# Helical minibinder contacts on the toxin RelE

The surface that this minibinder covered on RelE, an addiction module toxin from Pseudomonadota, was largely hydrophobic with a polar rim. It comprised one face of the C-terminal helix, the neighbouring strands and loops, and the start of a helix near the N-terminus.

Target sequence: MADSLHTVIETDIYLRSAERIMTESERMSVVDVLAADPWAGDVIPGTGGLRKVRVPLAGLGKRGGARVIACFVTERGVYLLLAYAKNDQANPTPAQAQALARLVETLF

Starting binder, 65 residues: MTLEEVIEELKKIFRKFENGEISPSEFADEVKRLTDENKDGLSEAELAVVEEVKIEAVAYFLAKL

Co-folded model of the target and the binder:
């Protein structure tokens, strides 16, 4: 009893960030994964429900990291927020995560 | 307000946020107040547009970390 595909919505910020670090084929693969399972990623602790999905890349182990997709699930679908190389962006500090959570929880 | 008017007000609030004039918490409060005051006058399709603005703000804040 498999469910149908879910809607994947790409934000402008996601599109610009993903184009810099992912091929078109890799971007299509991300959409396919999340359309099948919007909850595929791990919850980012303390952020009010943001999730992250790691994208495997050819030669990944030698190049110092995966590409990471931050996303957020609503009743309308899964929104892609930002794509980044793990080395280019640090994990949020507890204060940053709490500020993000307040923003998310107030808006949603 | 009409959708057009709500969107114009949302854009003003977002510009303040981008410029550092208001905090993420203040941004969230202003957006929530605006949308709560006007939600009964907006269709489901129009509320989806408002949701997209809210999500862009979250993405923006995340990108600046």
């Amino acid at each position: 009893m498999a469910d149908s595909l879910h809607t994947v919505i790409e934000t402008d910020i996601y599109l610009r960030s993903a184009e810099r670090i992912m091929t078109e084929s890799e971007r299509m693969s991300v959409v396919d994964v999340l359309a099948a399972d919007p909850w595929a990623g791990d919850v980012i602790p303390g952020t009010g429900g943001l999730r992250k999905v790691r994208v495997p890349l050819a030669g990944l182990g030698k190049r110092g990291g995966a590409r990471v997709i931050a996303c957020f699930v609503t009743e309308r679908g899964v929104y892609l927020l930002l794509a980044y190389a793990k080395n280019d962006q640090a994990n949020p500090t507890p204060a940053q995560a709490q500020a993000l959570a307040r923003l998310v929880e107030t808006l949603f | 307000m009409t959708l057009e008017e709500v969107i114009e007000e949302l854009k003003k609030i977002f510009r303040k946020f981008e410029n550092g004039e208001i905090s993420p918490s203040e941004f969230a409060d202003e957006v929530k107040r605006l949308t709560d005051e006007n939600k009964d006058g907006l269709s489901e399709a129009e509320l989806a547009v408002v949701e997209e603005v809210k999500i862009e703000a979250v993405a923006y804040f995340l990108a600046k970390l």

At the outset, binder helix 2 lay against target Arg102, Leu103, Thr106 and Leu107. Binder helix 3 ran from target Arg76 and Tyr79, past Ile13 and Leu81, to a short tail beside target Gln96.

All structures and outcomes here were computed, with a predicted interface score deciding each comparison in place of an experiment. Each variant was made from, and compared with, the best design so far, called the reference. Mutations always refer to the binder.

## The tail and the face of helix 2

With Leu65Ile, the modelled interface deteriorated. The binder's terminal leucine had rested against target Gln96, and isoleucine kept that contact while also reaching target Pro92. The contacts did not explain the loss, and the starting design remained the reference.

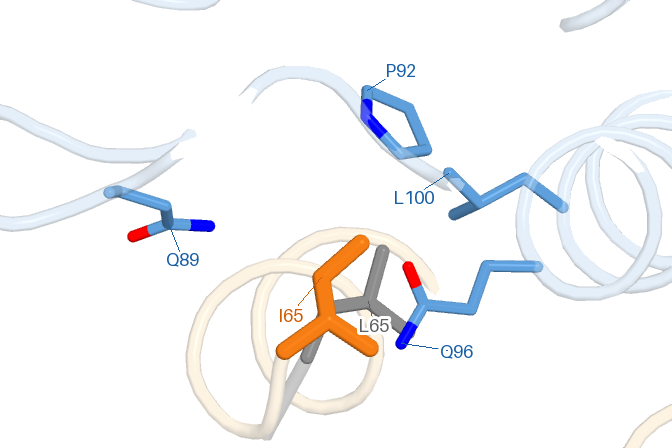
Leu65Ile is shown with the old side chain in gray, the new one in orange, and target Gln89, Pro92, Gln96 and Leu100 in blue. The close-ups each come from a single predicted structure, whose polar contacts are dashed; the discussion ignores those that don't recur across predictions.

Phe27Ile/Ala63Ile came out far behind in the prediction. On helix 2, isoleucine lost the phenylalanine's contact with target Leu103. On helix 3, the enlarged residue 63 touched target Ile13 as well as Leu82. Other contacts formed, but the hydrogen bond from binder Ser25 to target Arg102 disappeared, as did the salt bridge from binder Glu51 to target Arg76. Either mutation could have altered how the helices were seated.

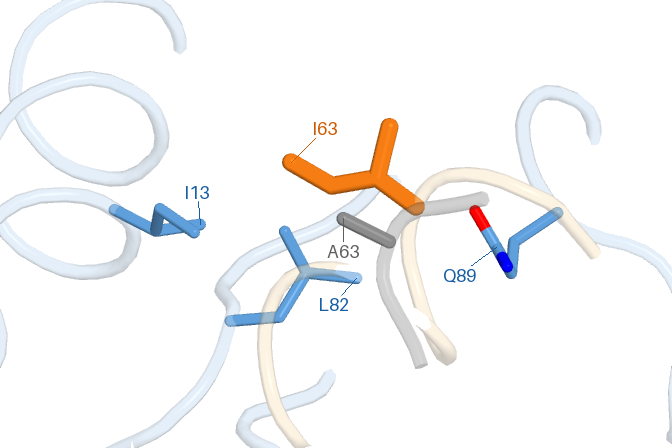
Ala63Ile is shown beside target Ile13, Leu82 and Gln89.

Predicted affinity fell with Ala28Ser/Val50Leu. Binder Ala28 had sat against target Leu103 and Thr106; serine kept the former, left the latter and hydrogen-bonded to the backbone of target Ala99. Binder residue 50 had no consistent partner on RelE in either form. A hydroxyl may have suited this nonpolar patch poorly, although an indirect effect of the leucine could not be excluded.

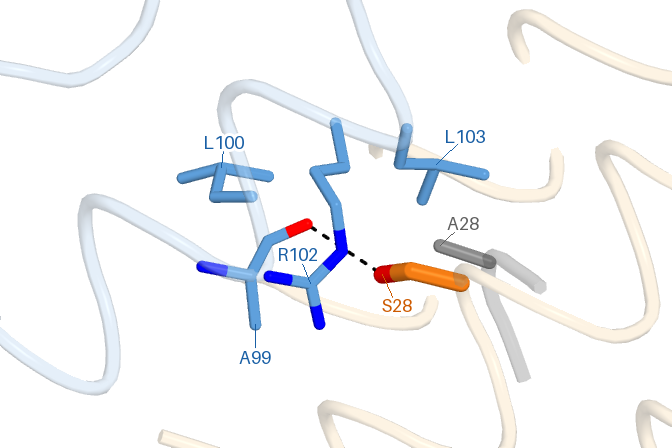
Ala28Ser is shown near target Ala99, Leu100, Arg102 and Leu103, with the old binder superimposed on the new pose.

## Along the target's C-terminal helix

The variant Glu51Leu/Phe61Val/Leu65Ile was inferior by the score. Binder Glu51 had hydrogen-bonded to target Thr74 and Tyr79 and paired with target Arg76, whereas leucine met only target Leu107. Binder Val61 retained target Leu100 and Leu103 but not Ala99, and binder Ile65 lay against target Gln89, Pro92 and Gln96. The lost polar contacts may have mattered, but the variant also carried Leu65Ile, already unfavorable alone on this reference.

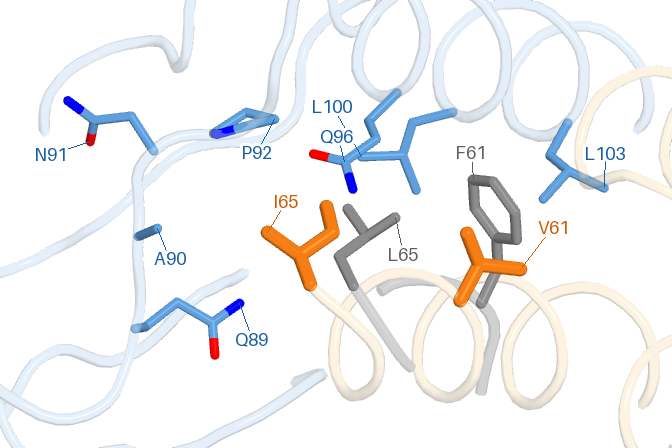
Leu65Ile and Phe61Val are shown with target Gln89, Pro92, Gln96, Leu100 and Leu103.

Ala48Lys/Lys54Arg also came out behind in the prediction. Binder Ala48 had touched target Arg76, but lysine made no lasting contact, perhaps because the positive charges repelled. Arginine at binder position 54 stayed against target Leu107, while giving up the hydrogen bond to that residue's backbone and the contact with target Phe108. The effects of the two mutations could not be separated.

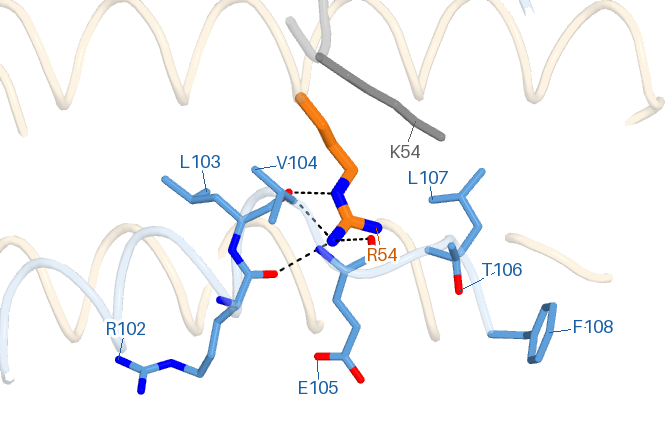
Lys54Arg is shown alongside the target segment from Arg102 to Phe108.

The modelled interface deteriorated with Ala28Glu/Lys54Met/Phe61Tyr. Glutamate at binder position 28 left target Leu103 and brought a negative charge near target Glu105. Binder Met54 touched target Thr106 and Leu107 without the lysine's hydrogen bond, and binder Tyr61 kept the phenylalanine's partners. Both polar replacements for Ala28 had now appeared in losing variants, which suggested, without isolating it, a preference for a small nonpolar residue there.

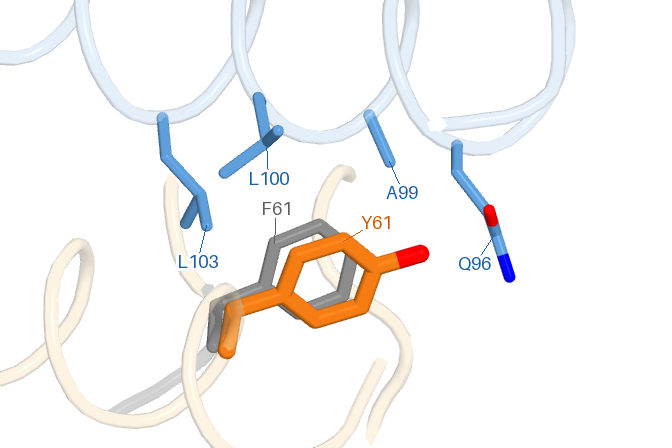
Phe61Tyr is shown against target Gln96, Ala99, Leu100 and Leu103.

Predicted affinity rose with Lys54Val/Val58Ile/Tyr60Leu, which became the reference. Binder Ile58, one carbon larger than valine, kept target Leu103 and Val104 and extended to target Leu50. Binder Val54 still met target Leu107, though without the hydrogen bond, and binder Leu60 took over the tyrosine's contact with target Ile13. On helix 2, Val31 replaced Phe27 against target Leu103. Fuller packing of the hydrophobic centre was a plausible cause, but no single mutation could be credited.

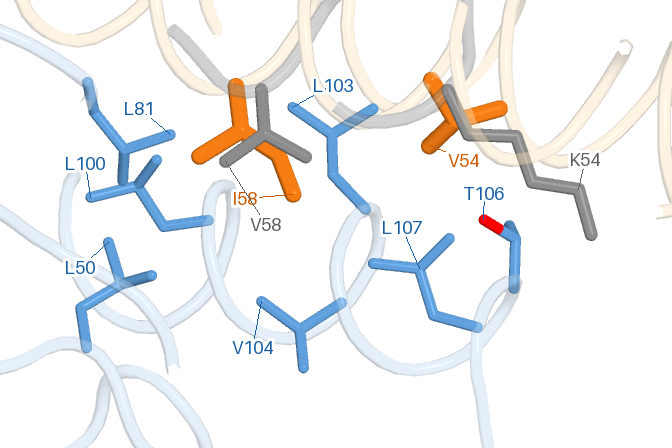
Val58Ile and Lys54Val are shown among target Leu50, Leu103, Val104 and Leu107.

Phe61Val, made alone on this new reference, was superior by the score and was carried forward. The ring had spanned target Gln96, Ala99, Leu100 and Leu103, whereas valine touched only Leu100. Binder Phe27 and Ala57, however, now closed onto target Leu103, while a salt bridge between binder Lys32 and target Glu105 was lost. Removing bulk may have let the neighbours settle more snugly. The same mutation had earlier been part of a losing variant, where its companions or the different background may have masked its value.

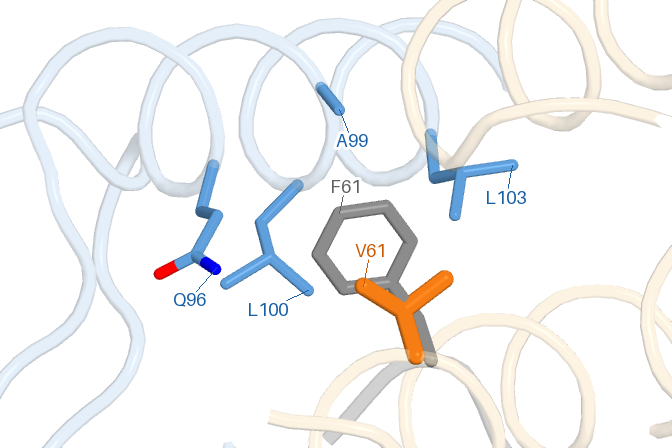
Phe61Val is shown facing target Gln96, Ala99, Leu100 and Leu103.

The modelled interface improved with Lys39Arg/Leu65Ile, and both mutations entered the reference. Binder Lys39 had only grazed target Thr106 and Phe108, while arginine donated a hydrogen bond to the backbone of Thr106. Carbonyls near a helix's C-terminal end often lack partners and readily accept such bonds. Binder Ile65 added target Gln89 to the leucine's contacts with Pro92 and Gln96. Since Leu65Ile alone had been unfavorable earlier, arginine seemed the likelier contributor, though it was never tested separately.

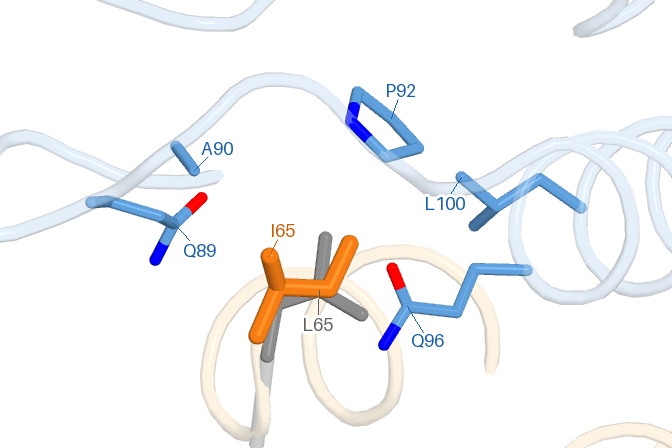
Leu65Ile is shown next to target Gln89, Ala90, Pro92 and Gln96.

## The polar rim at target Arg102, Arg76 and Tyr79

Asp29Asn left predicted affinity about the same and was not kept. The aspartate's salt bridge with target Arg102 became a hydrogen bond from the neutral amide, and binder Glu52 lost its salt bridge with target Arg76. A negative charge at binder position 29 therefore appeared dispensable, at least while a polar contact remained.

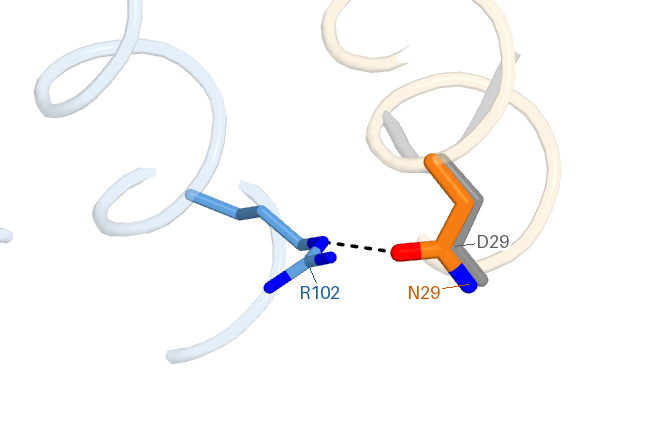
Asp29Asn is shown opposite target Arg102.

Pro24Ser/Val31Ile/Glu52Phe came out level in the prediction, so the reference stood. Binder residue 24 remained at the fringe, near target Ala99, and residue 31 stayed on target Leu103. Phenylalanine at binder position 52 gave up the salt bridge to target Arg76 and the hydrogen bond to target Tyr79, but still leaned on that tyrosine. The polar bonds were either worth little or offset by other changes.

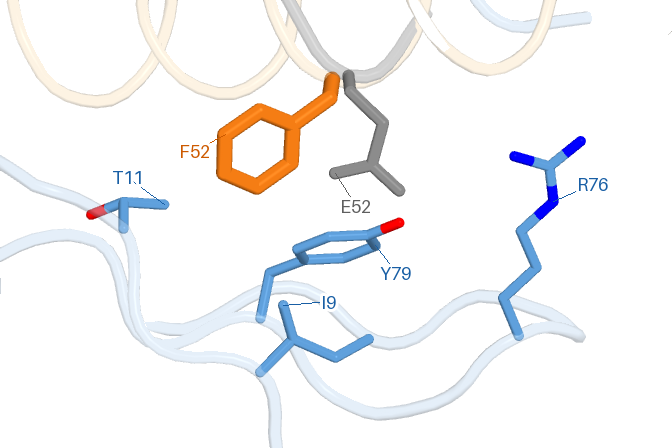
Glu52Phe is shown with target Ile9, Thr11, Arg76 and Tyr79.

The score did not separate Glu51Tyr/Glu52Lys/Ile58Val from the reference, which was retained. Neither of binder positions 51 and 52 now paired with target Arg76: the tyrosine lay on target Leu107, and the lysine had no stable partner. Binder Val58 lost target Val104 but still reached Leu50 and Leu103. This cautioned against attributing the earlier gain to isoleucine alone.

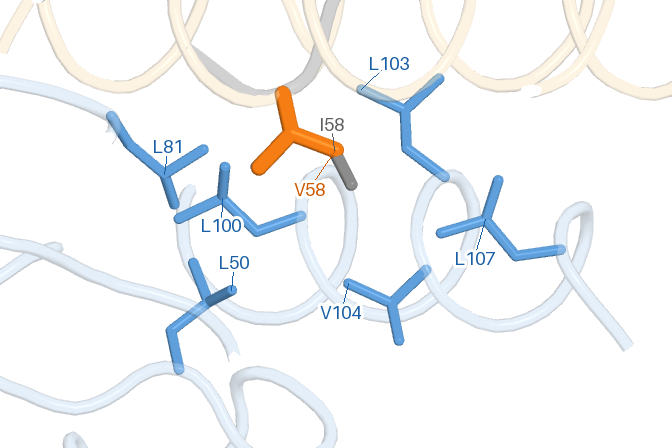
Ile58Val is shown among target Leu50, Leu81, Leu103 and Val104.

With Glu51Arg/Glu56Asp/Ile65Leu, the modelled interface held steady, and none of the mutations was adopted. Binder Arg51 exchanged the salt bridge to target Arg76 for a hydrogen bond to the backbone of target Leu107. Binder Glu56 had touched target Thr11 and bonded to the backbone of target Asp12, close to that residue's negative charge. The shorter aspartate only brushed this region, possibly shedding attraction and repulsion together. Leucine at the tail kept the isoleucine's partners.

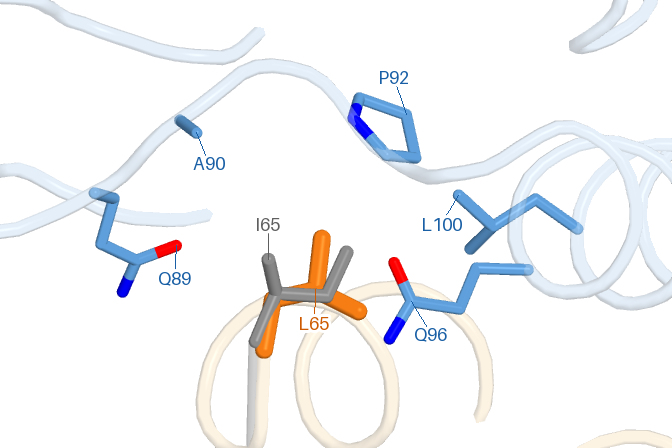
Ile65Leu is shown beside target Gln89, Pro92, Gln96 and Leu100.

## The end of helix 3

Predicted affinity fell sharply with Leu62Pro/Ile65Arg. Binder Leu62 had nestled among target Leu50, Leu81 and Leu100 and made a backbone hydrogen bond to target Gln89, beside the contacts of binder Ile65. The variant could not be placed reliably on RelE, so its contacts were unknown. Proline lacks a backbone amide hydrogen and cannot fill a leucine's space, making it a likely cause, although the charged tail may have contributed.

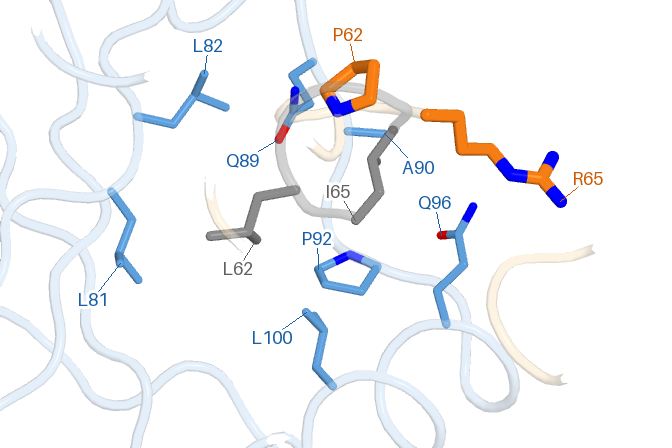
Leu62Pro and Ile65Arg are shown near target Leu81, Gln89, Pro92 and Leu100, with the variant overlaid on the earlier design's pose.

## The rim of helix 3 and the outer helix

Glu52Phe alone was equivalent to the reference by the score and was not retained. As before, the ring lay against target Tyr79 without the glutamate's polar bonds, and this time binder Ile55 gained contact with target Phe72. The single mutation showed that the prediction did not require an acid here.

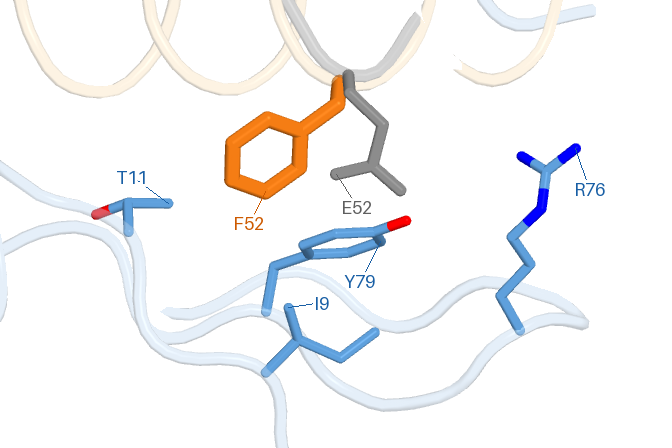
Glu52Phe is shown near target Arg76 and Tyr79, together with Ile9 and Thr11.

Glu4Ser/Glu8Arg made no appreciable difference to predicted affinity, leaving the reference in place. Both positions lay on binder helix 1 and had no persistent contact with RelE before or after, which probably explained why so large a change in charge was tolerated.

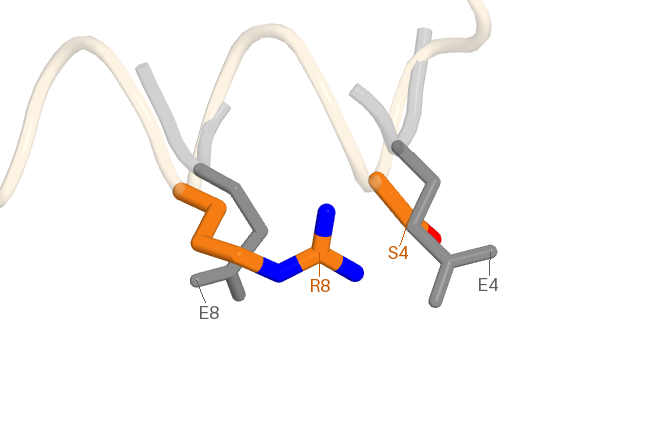
Glu4Ser and Glu8Arg are shown with no target residue near enough to be drawn.

Glu51Gln finished even in the prediction and was set aside. Glutamine lost the salt bridge to target Arg76, stayed against target Leu107 and hydrogen-bonded to its backbone. Together with the tyrosine and arginine variants, this suggested that binder position 51 was permissive on this reference.

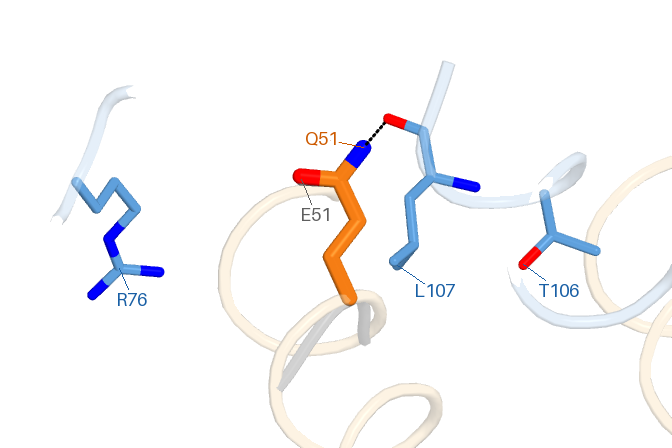
Glu51Gln is shown with target Arg76, Thr106 and Leu107.

## The patch around target Ile13

The modelled interface deteriorated markedly with Pro24Leu/Ala59Ile. Binder Leu24 gained packing against target Gln96 and Ala99. Binder Ala59 had fitted against target Ile13 and Leu81, and isoleucine reached target Thr11 as well. Meanwhile, binder Glu56 lost both its contact with Thr11 and its hydrogen bond to the backbone of target Asp12. The branched side chain may have acted as a wedge where a methyl group had sufficed, though the proline replacement could have shared the blame.

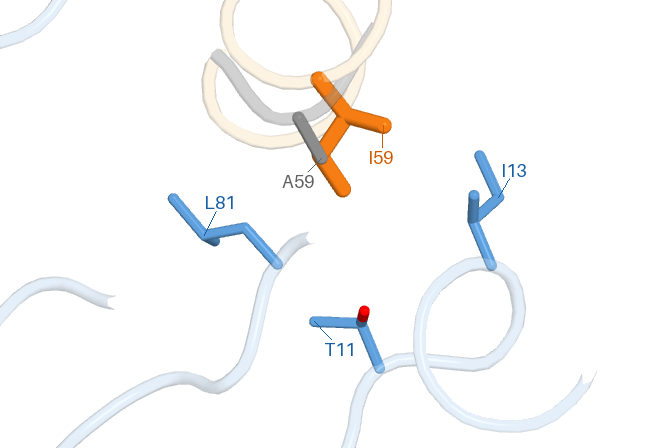
Ala59Ile is shown against target Thr11, Ile13 and Leu81.

Predicted affinity was essentially unchanged by Ala63Glu, which was not adopted. Alanine had only skimmed target Ile13, Leu82 and Gln89. Glutamate packed against the first two and formed a salt bridge with target Arg16. The cost of desolvating and ordering a flexible charged side chain may have cancelled the benefit.

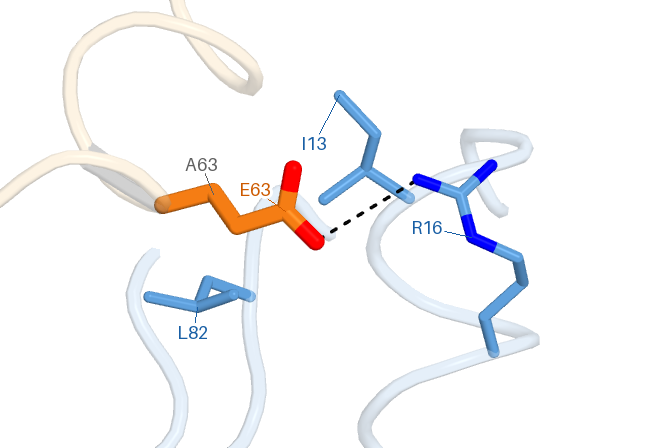
Ala63Glu is shown beside target Ile13, Arg16 and Leu82.

## The interface as a whole

The best design carried Lys39Arg/Lys54Val/Val58Ile/Tyr60Leu/Phe61Val/Leu65Ile. It came out far ahead of the starting binder in the prediction, and its interface was modelled with confidence.

Final binder: MTLEEVIEELKKIFRKFENGEISPSEFADEVKRLTDENRDGLSEAELAVVEEVVIEAIALVLAKI

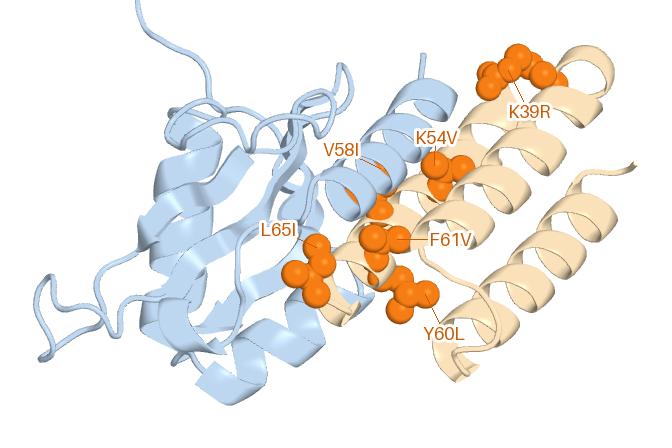
The final complex is shown with the target in pale blue, the binder in pale orange, and side chains that differ from the start as orange spheres.

The predictions favored an aliphatic face on binder helix 3. Its Ile58 and Leu62 together covered target Leu50, Leu81, Leu100, Leu103 and Val104. Binder Val54 and Ile55 met target Leu107, while binder Ala59 and Leu60 met target Ile13. Fit seemed to matter more than size, since the only gain traced to a single mutation came from replacing phenylalanine with valine at binder position 61.

On helix 2, the favored design placed the small nonpolar Ala28 and Val31 against target Leu103, with Arg39 donating a hydrogen bond to the backbone of target Thr106. Binder positions 29, 51, 52 and 63 tolerated changes in charge, and salt bridges there earned little by the score. The tail accommodated leucine or isoleucine, depending on the background.

The changes to avoid, all inferred from combined mutations, were proline at binder position 62, bulk at 59, polar residues at 28, and the pairs Phe27Ile/Ala63Ile and Ala48Lys/Lys54Arg. Overall, the predictions favored an unbroken helix with closely fitting nonpolar side chains over extra contacts at the rim.